# Side-chain changes in a minibinder against an Acidobacteriota thioesterase

The target is a thioesterase from an Acidobacteriota bacterium, possibly one domain of the full protein.

Target sequence: MAKDVPIGTRAEVTHAVEHRHTLAALSPDLPAVLATPWMIGWMEYACYQAQQPFCEDGETTVGTAIHVDHRAPTTVGQKVIAEAVLERVDGRFFIYRVSARNEQQPIGSGTVHRAVVNVRRFMEKTKASGDRVIG

Starting design, a 74-residue minibinder: DSEEELEKIVEMLVDMAKDFLGLEGEDVEVEVEVNKKDGYAIITITITDDNGKEYTVIFMVDGNGFPLILLIIN

Modelled complex:
Amino acid sequence: MAKDVPIGTRAEVTHAVEHRHTLAALSPDLPAVLATPWMIGWMEYACYQAQQPFCEDGETTVGTAIHVDHRAPTTVGQKVIAEAVLERVDGRFFIYRVSARNEQQPIGSGTVHRAVVNVRRFMEKTKASGDRVIG
Amino acid sequence: DSEEELEKIVEMLVDMAKDFLGLEGEDVEVEVEVNKKDGYAIITITITDDNGKEYTVIFMVDGNGFPLILLIIN
């Protein structure tokens, strides 16, 4: 069962944008600005960090939904701060409001949903019984 | 082609996992397992540092390629 996690529980993470984080690293024809998957990953990690102190032994959270907009570019060398704030709890589901900003302006926002799961049961579901994982 | 696209996504996710674990730039061993499903894939990344400590990060990637962090084990 999910622990009582206070509304407003929060965390943030900070990363400097490097070339490997940019669209150009994925496709050389694209500009060297922060790729959306990296912004989302940092937002999700902030959710994970916020939730960890409240997880019981044998339990953790897993992501279940992502609804975010990426509205402004960030070039290499700029810092990005991603923040997650717990907005609502619905049983074992936790809805985080997420935002990111660079040194100039907000760059994205939305929601990320996390669910409490049992680690052992989750790991058993992700493994094939005696079979290769990659075909 | 689709194998090249998968390799680029996996490479990105490995880099992302290293960043989350504070292992960027470290000399580590990485094992990747991909479990394909209808409409998504589960990508399990196991990282072993030079002291033998293992870390696990699991992603789900849907048809749009956006990663969802499922699980981190230190």

All structures and outcomes here are computed, not measured, with each effect judged by comparing predicted complexes.

The binder sits on the target through two main elements. Its first helix lays Met12, Asp15, Met16 and Asp19 against the target's Trp38, with Phe20 on the target's Gly41 and Tyr45. Its fourth strand, from Phe66 to Ile73, runs along the target's Thr60–Ile66 strand and touches the neighbouring helices. Each step changes binder residues in the reference, which is the best design so far and initially the starting one.

## Step 1: Glu24→Leu + Leu68→Lys

Glu24, in a loop, forms a salt bridge with the target's Arg20, while Leu68, in the fourth strand, lies against the target's Gly63, Thr64 and Ile66. The variant is predicted to bind more weakly and is set aside. Leu24 only rests against Arg20, and Lys68 adds the target's Ala65. Losing the salt bridge or putting a charge on a packing surface could each be responsible.

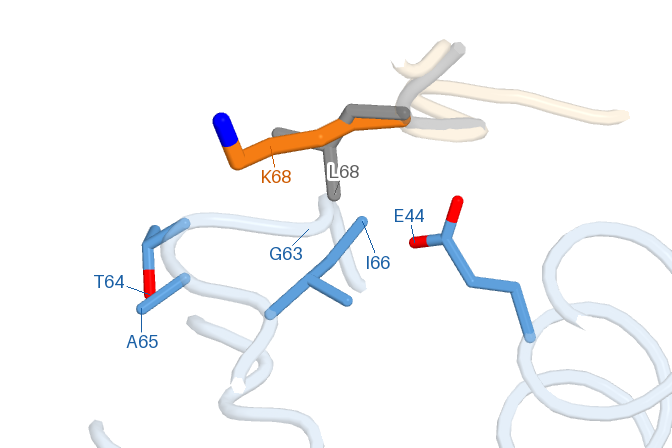
Leu68→Lys beside the target's Gly63, Thr64, Ala65 and Ile66, with the old side chain gray, the new one orange and target residues blue. The close-ups each come from a single predicted structure, whose polar contacts are dashed; some don't hold up in repeat predictions, and the text doesn't count them.

## Step 2: Met12→Ala

Met12 reaches from the first helix to the target's Leu26, Pro37 and Trp38. With alanine, predicted affinity falls sharply, and the model no longer places the binder with confidence. A methyl group is probably too short to fill this hydrophobic patch, which suggests that Met12 is an anchor.

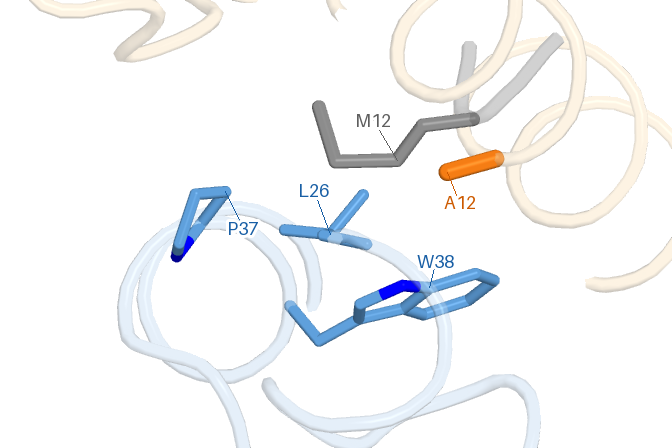
Met12→Ala near the target's Leu26, Pro37 and Trp38.

## Step 3: Lys8→Glu + Leu70→Ile

Lys8, in the first helix, only grazes the target's Leu26, and Leu70, in the fourth strand, contacts the target's Phe122. The pair comes out behind in the prediction. Glu8 stays peripheral, Ile70 adds the target's Val62, and the binder's Ile69 now meets the target's Gly41. These added contacts do not explain the loss.

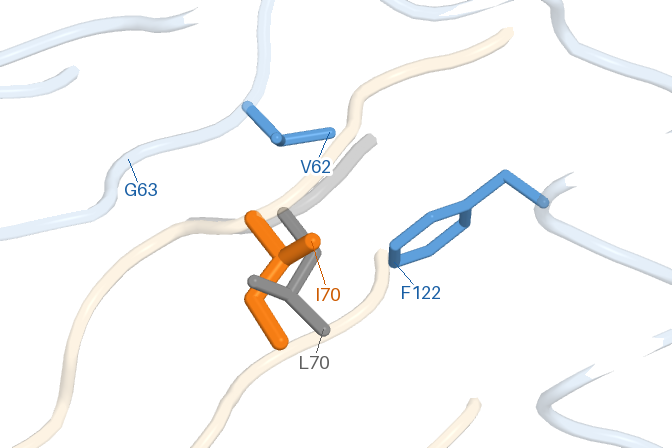
Leu70→Ile with the target's Val62, Gly63 and Phe122.

## Step 4: Val34→Ala + Ile69→Leu

Val34, in the first strand, touches the target's Ile134. Ile69, in the fourth, lies against the target's Glu44 and hydrogen-bonds through its backbone to the target's Glu44, Arg114 and Gly63. This design scores above the reference and replaces it.

Ala34 has no persistent contact, and Leu69 keeps the same partners. The binder's Leu70 gains a backbone hydrogen bond with Gly63, while its Ile72 loses one to the target's Tyr48. Leucine branches farther from the backbone and may let the strands pair more closely, though this step cannot separate the two changes.

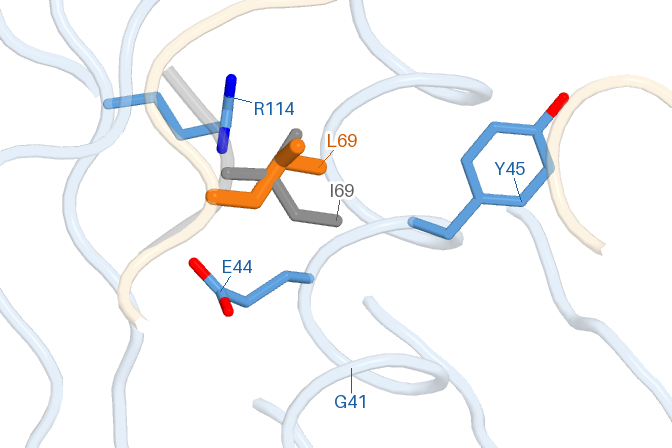
Ile69→Leu among the target's Gly41, Glu44, Tyr45 and Arg114.

## Step 5: Pro67→Trp + Leu69→Phe

Pro67 sits on the target's Pro37, and Leu69 bonds to the target's Gly63, Glu44 and Arg114. The double change is predicted to be strongly deleterious. Trp67 spreads onto the target's Ile40 and Gly41, and Phe69 onto its Tyr45 and Tyr48, but position 69 loses the Gly63 bond and the binder's Phe66 leaves Pro37. The added bulk may wedge the strands apart.

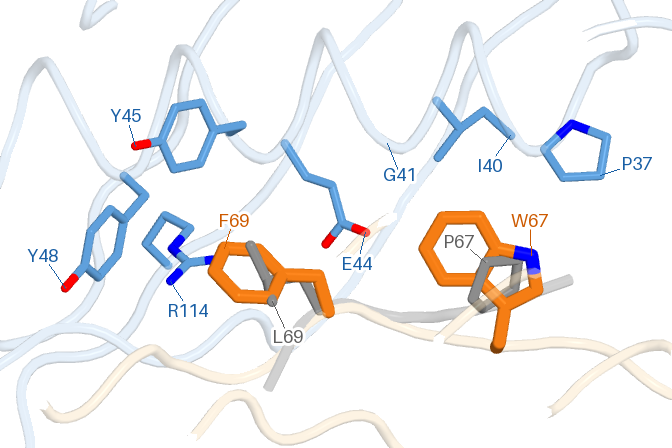
Pro67→Trp + Leu69→Phe with the target's Pro37, Ile40, Glu44, Tyr45 and Tyr48.

## Step 6: Phe20→Ile

Phe20, in the first helix, covers the target's Gly41 and Tyr45, with a backbone hydrogen bond to the latter. The isoleucine variant is predicted to bind far more weakly. It keeps both interactions with Tyr45 but loses Gly41. Glycine leaves a hollow on a helix surface, which a flat ring probably fills better than a short, branched chain.

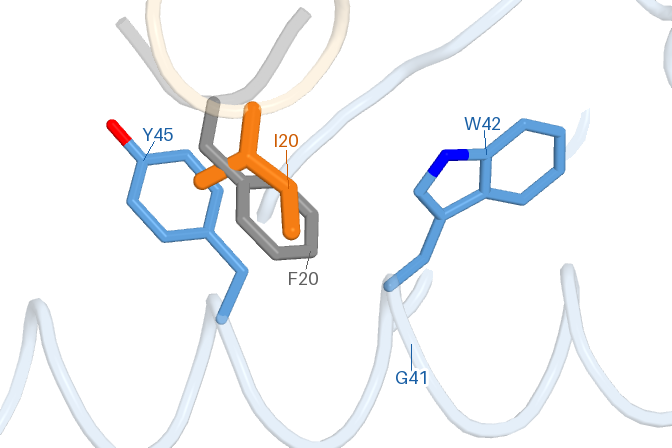
Phe20→Ile facing the target's Gly41, Trp42 and Tyr45.

## Step 7: Asp19→Glu

Asp19, in the first helix, pairs with the target's Arg20 and leans on its Trp38. Predicted affinity rises, and Glu19 is carried forward. It keeps those contacts and adds hydrogen bonds to the target's His15, His21 and Trp42. The extra methylene seems to bring the carboxylate within reach of donors that aspartate misses.

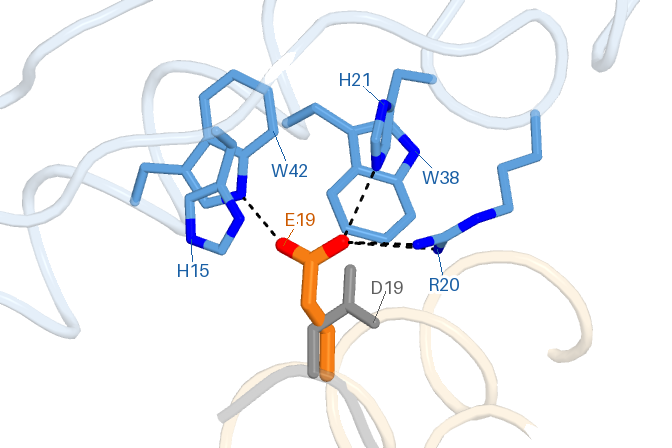
Asp19→Glu with the target's His15, Arg20, His21, Trp38 and Trp42.

## Step 8: Asp15→Glu + Pro67→Gln

Asp15 lies against the target's Trp38, and Pro67 against its Pro37. Together the changes score far below the reference. Glu15 stays on Trp38, but Gln67 moves to the target's Ile66 and the whole binder shifts, taking its Phe66 off the target's Thr36 and Ile40. Proline's rigid ring may help position the strand, although Glu15 could share the blame.

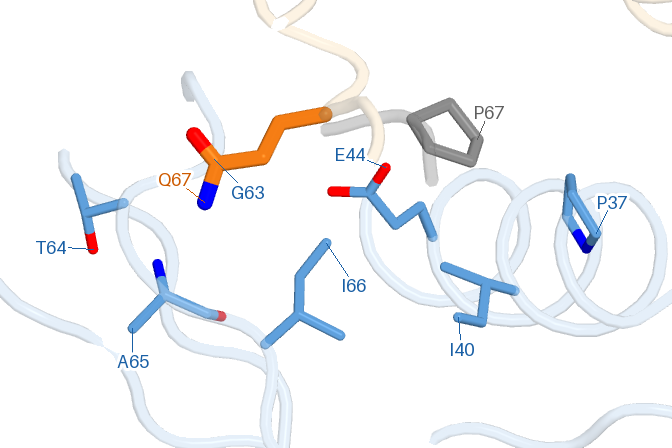
Pro67→Gln near the target's Pro37, Ile40 and Ile66.

## Step 9: Gly65→Phe

Gly65, in the fourth strand, makes only glancing contact with the target's Pro37. The change is predicted to be neutral, so glycine stays. Phe65 hardly reaches Pro37 either, suggesting that the ring finds little target surface to bury.

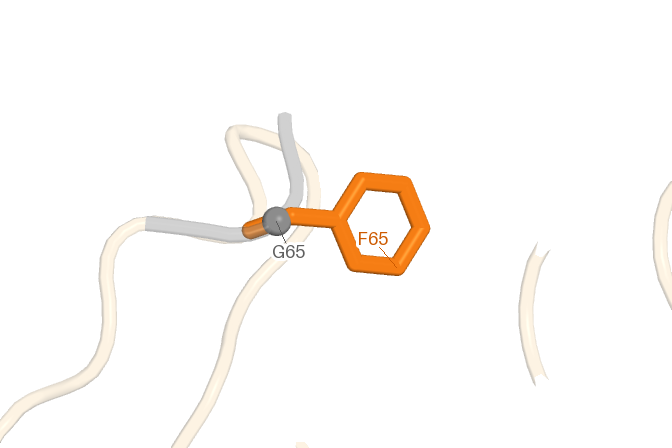
Gly65→Phe, with no target residue close enough to be drawn.

## Step 10: Met12→Leu

Met12 occupies the patch formed by the target's Leu26, Pro37 and Trp38. Leucine comes out behind in the prediction, though by less than alanine did. It touches the same residues, so hydrophobic character seems to be only part of the requirement. Methionine's longer, flexible chain probably fits more closely.

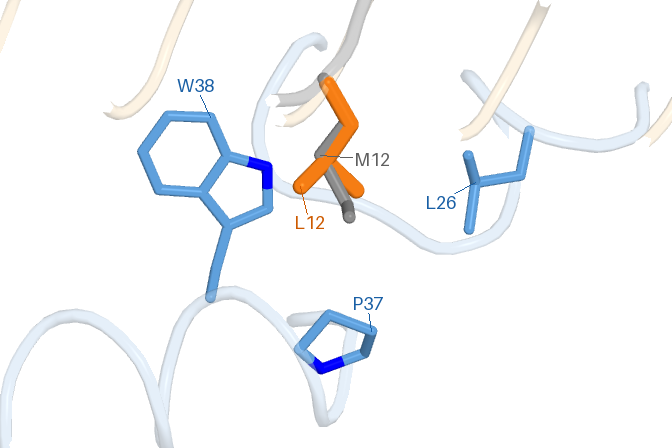
Met12→Leu against the target's Leu26, Pro37 and Trp38.

## Step 11: Leu71→Met

In the current reference, the fourth strand's Leu71 contacts the target's Thr60, Val62, Phe122 and Met123. Predicted affinity is essentially unchanged, and leucine is retained. Met71 loses Met123 but keeps the rest, so a flexible hydrophobic chain of similar size apparently serves about as well.

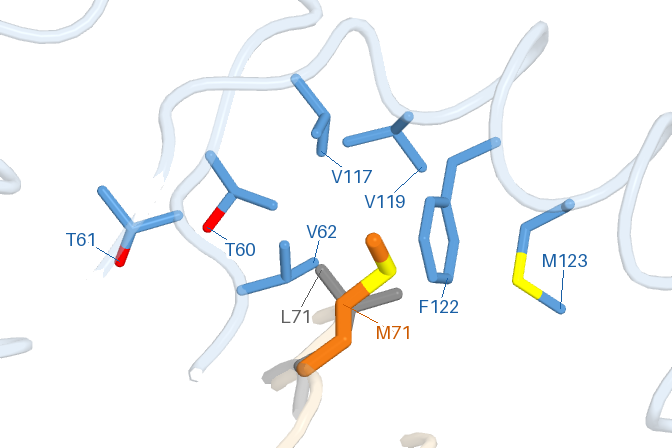
Leu71→Met among the target's Thr60, Val62, Phe122 and Met123.

## Step 12: Glu19→Phe + Leu71→Phe

Glu19 makes polar contacts with the target's His15, Arg20, His21 and Trp42, while Leu71 nestles among its Thr60, Val62, Phe122 and Met123. This variant is predicted to bind much more weakly. Phe19 rests on the target's His15, Trp42 and Tyr45 without the hydrogen bonds or salt bridge, and Phe71 keeps only Val62. Either loss could be costly.

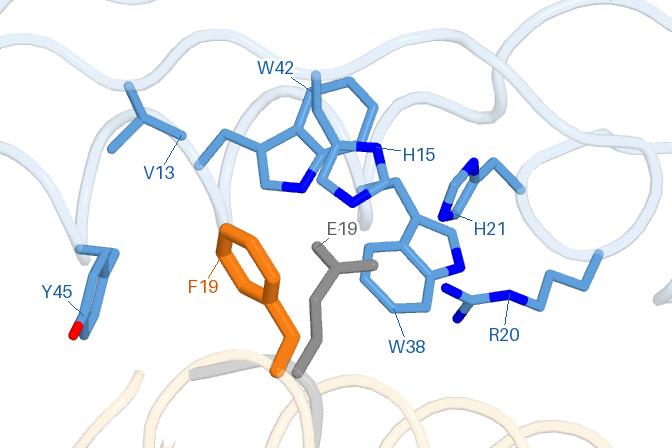
Glu19→Phe with the target's His15, Arg20, His21, Trp42 and Tyr45.

## Step 13: Leu68→Met

Leu68 lies along the target's Gly63, Thr64 and Ile66. The methionine variant is predicted to bind more tightly and becomes the reference. Met68 adds the target's Ala65, although the binder's Leu71 loses the target's Met123. An unbranched chain may follow this strand better. Lysine also reached Ala65 in step 1, but it brought a charge and came with a second change.

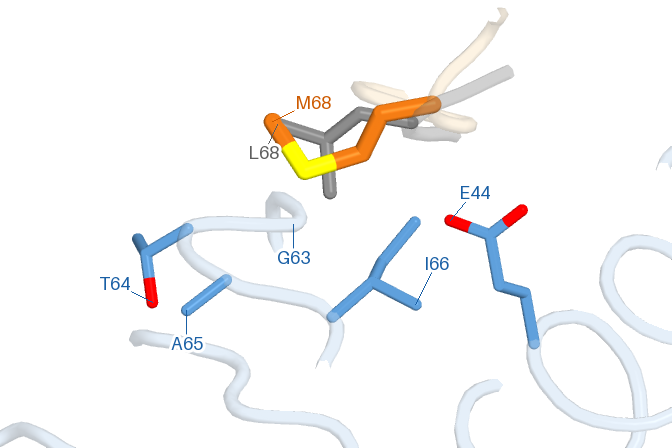
Leu68→Met along the target's Gly63, Thr64, Ala65 and Ile66.

## Step 14: Ile72→Val

Ile72, in the fourth strand, rests against the target's Tyr45 and Tyr48. Shortening it is predicted to be deleterious. Val72 still reaches both rings but probably covers less of them, and the binder's Leu71 slips off the target's Val62.

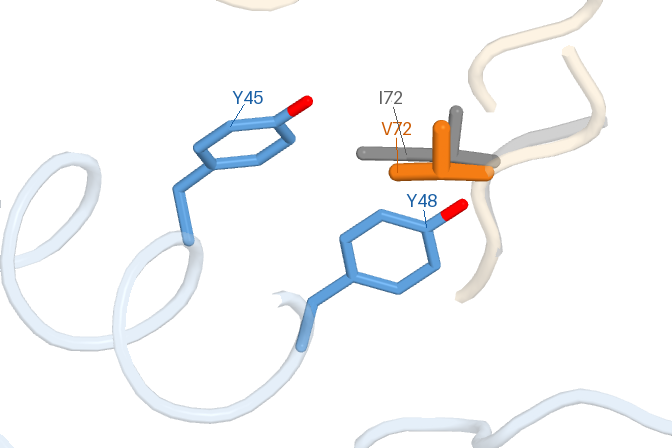
Ile72→Val beside the target's Tyr45 and Tyr48.

## Step 15: Leu69→Val

Leu69 contacts the target's Glu44 and makes backbone bonds to its Glu44, Arg114 and Gly63. Predicted affinity falls steeply with valine. Those contacts survive, but the binder's Leu70 loses a backbone bond to Arg114. Valine, like the original isoleucine, branches next to the backbone, and it is also smaller, so it may seat the strand less well.

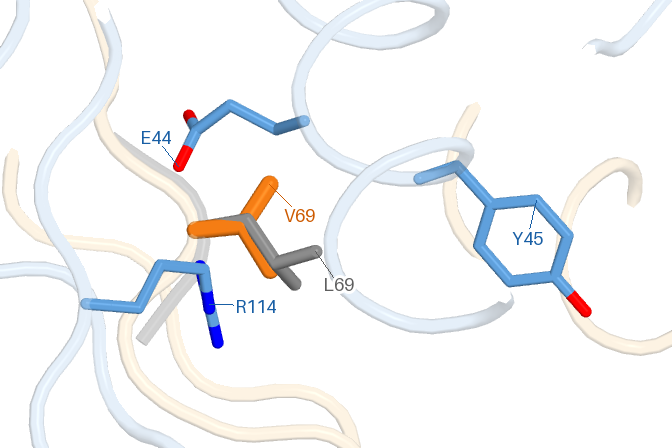
Leu69→Val near the target's Glu44, Tyr45 and Arg114.

## Step 16: Phe66→Glu + Leu70→Ala

Phe66, in the fourth strand, covers the target's Thr36, Pro37 and Ile40, and Leu70 bonds through its backbone to the target's Gly63 and Arg114. The result scores below the reference. Ala70 preserves both bonds, whereas Glu66 finds no lasting partner. Uncovering that largely nonpolar patch is a plausible cause, though the smaller side chain at 70 may contribute.

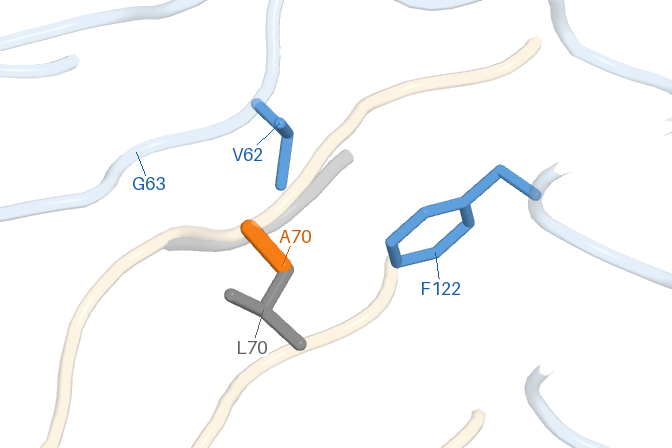
Leu70→Ala with the target's Val62, Gly63 and Phe122.

## Step 17: Ala34→Val

In the current reference, Ala34 makes a backbone hydrogen bond with the target's Val133. Restoring valine leaves the prediction about level, and alanine stays. Val34 holds no consistent contact, so this edge of the interface appears to matter little. By inference, the gain in step 4 came mainly from Leu69.

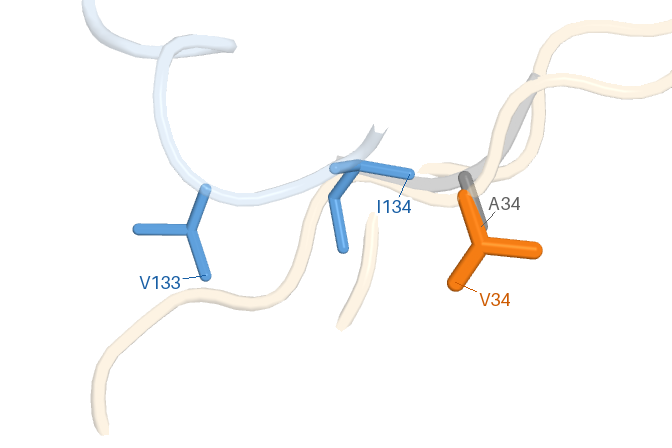
Ala34→Val near the target's Val133 and Ile134.

## Step 18: Leu70→Phe

Leu70 ties the binder's backbone to the target's Gly63 and Arg114. Phenylalanine comes out far behind in the prediction. Its ring meets the target's Val62 and the Gly63 bond holds, but the Arg114 bond disappears. The bulkier side chain may push the backbone out of position.

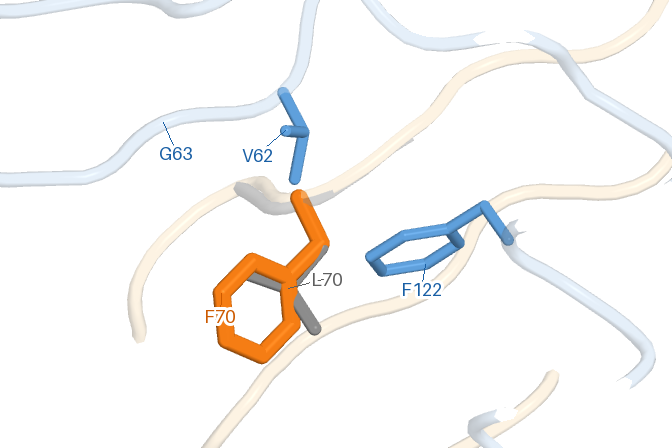
Leu70→Phe beside the target's Val62, Gly63 and Phe122.

## Step 19: Ile73→Tyr

Ile73, near the end of the fourth strand, touches the target's Val119 and Met123. Tyrosine is predicted to be neutral and is not kept. Tyr73 retains only Val119 and the binder's Leu71 loses the target's Val62, but the binder's Ile72 gains a backbone bond to the target's Thr60. These effects may roughly cancel.

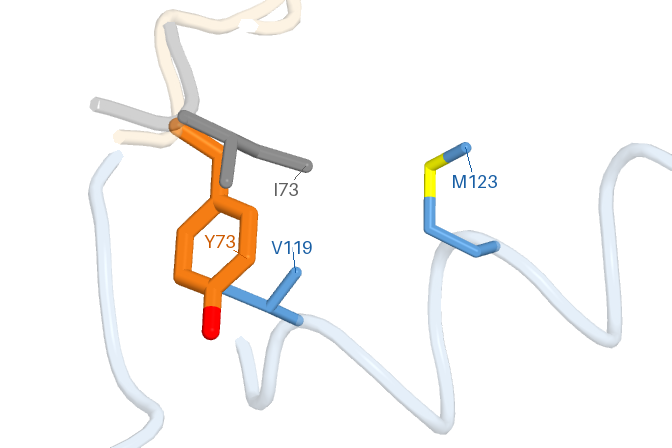
Ile73→Tyr with the target's Val119 and Met123.

## The final design and what the target wants

The best design is the reference from step 13, carrying Asp19→Glu + Val34→Ala + Leu68→Met + Ile69→Leu. It is predicted to bind far more tightly than the starting design, with a confidently modelled interface.

Final sequence: DSEEELEKIVEMLVDMAKEFLGLEGEDVEVEVEANKKDGYAIITITITDDNGKEYTVIFMVDGNGFPMLLLIIN

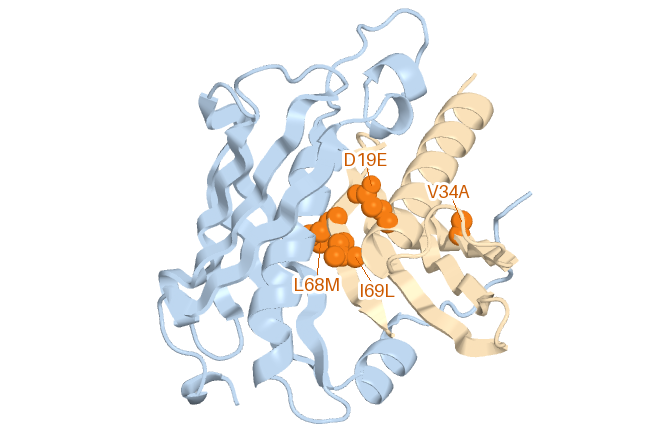
The whole final complex, with the target pale blue, the binder pale orange and the side chains that differ from the start as orange spheres.

On the binder's helix, the predictions favor methionine at 12 for the target's Leu26, Pro37 and Trp38, and phenylalanine at 20 over the target's Gly41 and Tyr45. At 19 they favor glutamate, an acid long enough to reach the target's His15, His21 and Trp42 while pairing with its Arg20.

On the binder's fourth strand, they favor side chains compatible with backbone bonding to the target's Gly63, Glu44 and Arg114: methionine at 68 and leucine at 69 and 70. Isoleucine is preferred to valine at 72, and leucine or methionine suits 71. Phe66 and Pro67 look worth keeping, though they were changed only in combination. Positions 34, 65 and 73 tolerate the alternatives tried without predicted gain.

The predictions argue against shortening the binder's side chains at 12, 20, 69 or 72, and against crowding positions 67, 69, 70 and 71 with aromatic rings, a penalty isolated only at 70. The modelled gains come from modest changes in reach and branching that keep each residue's chemical character.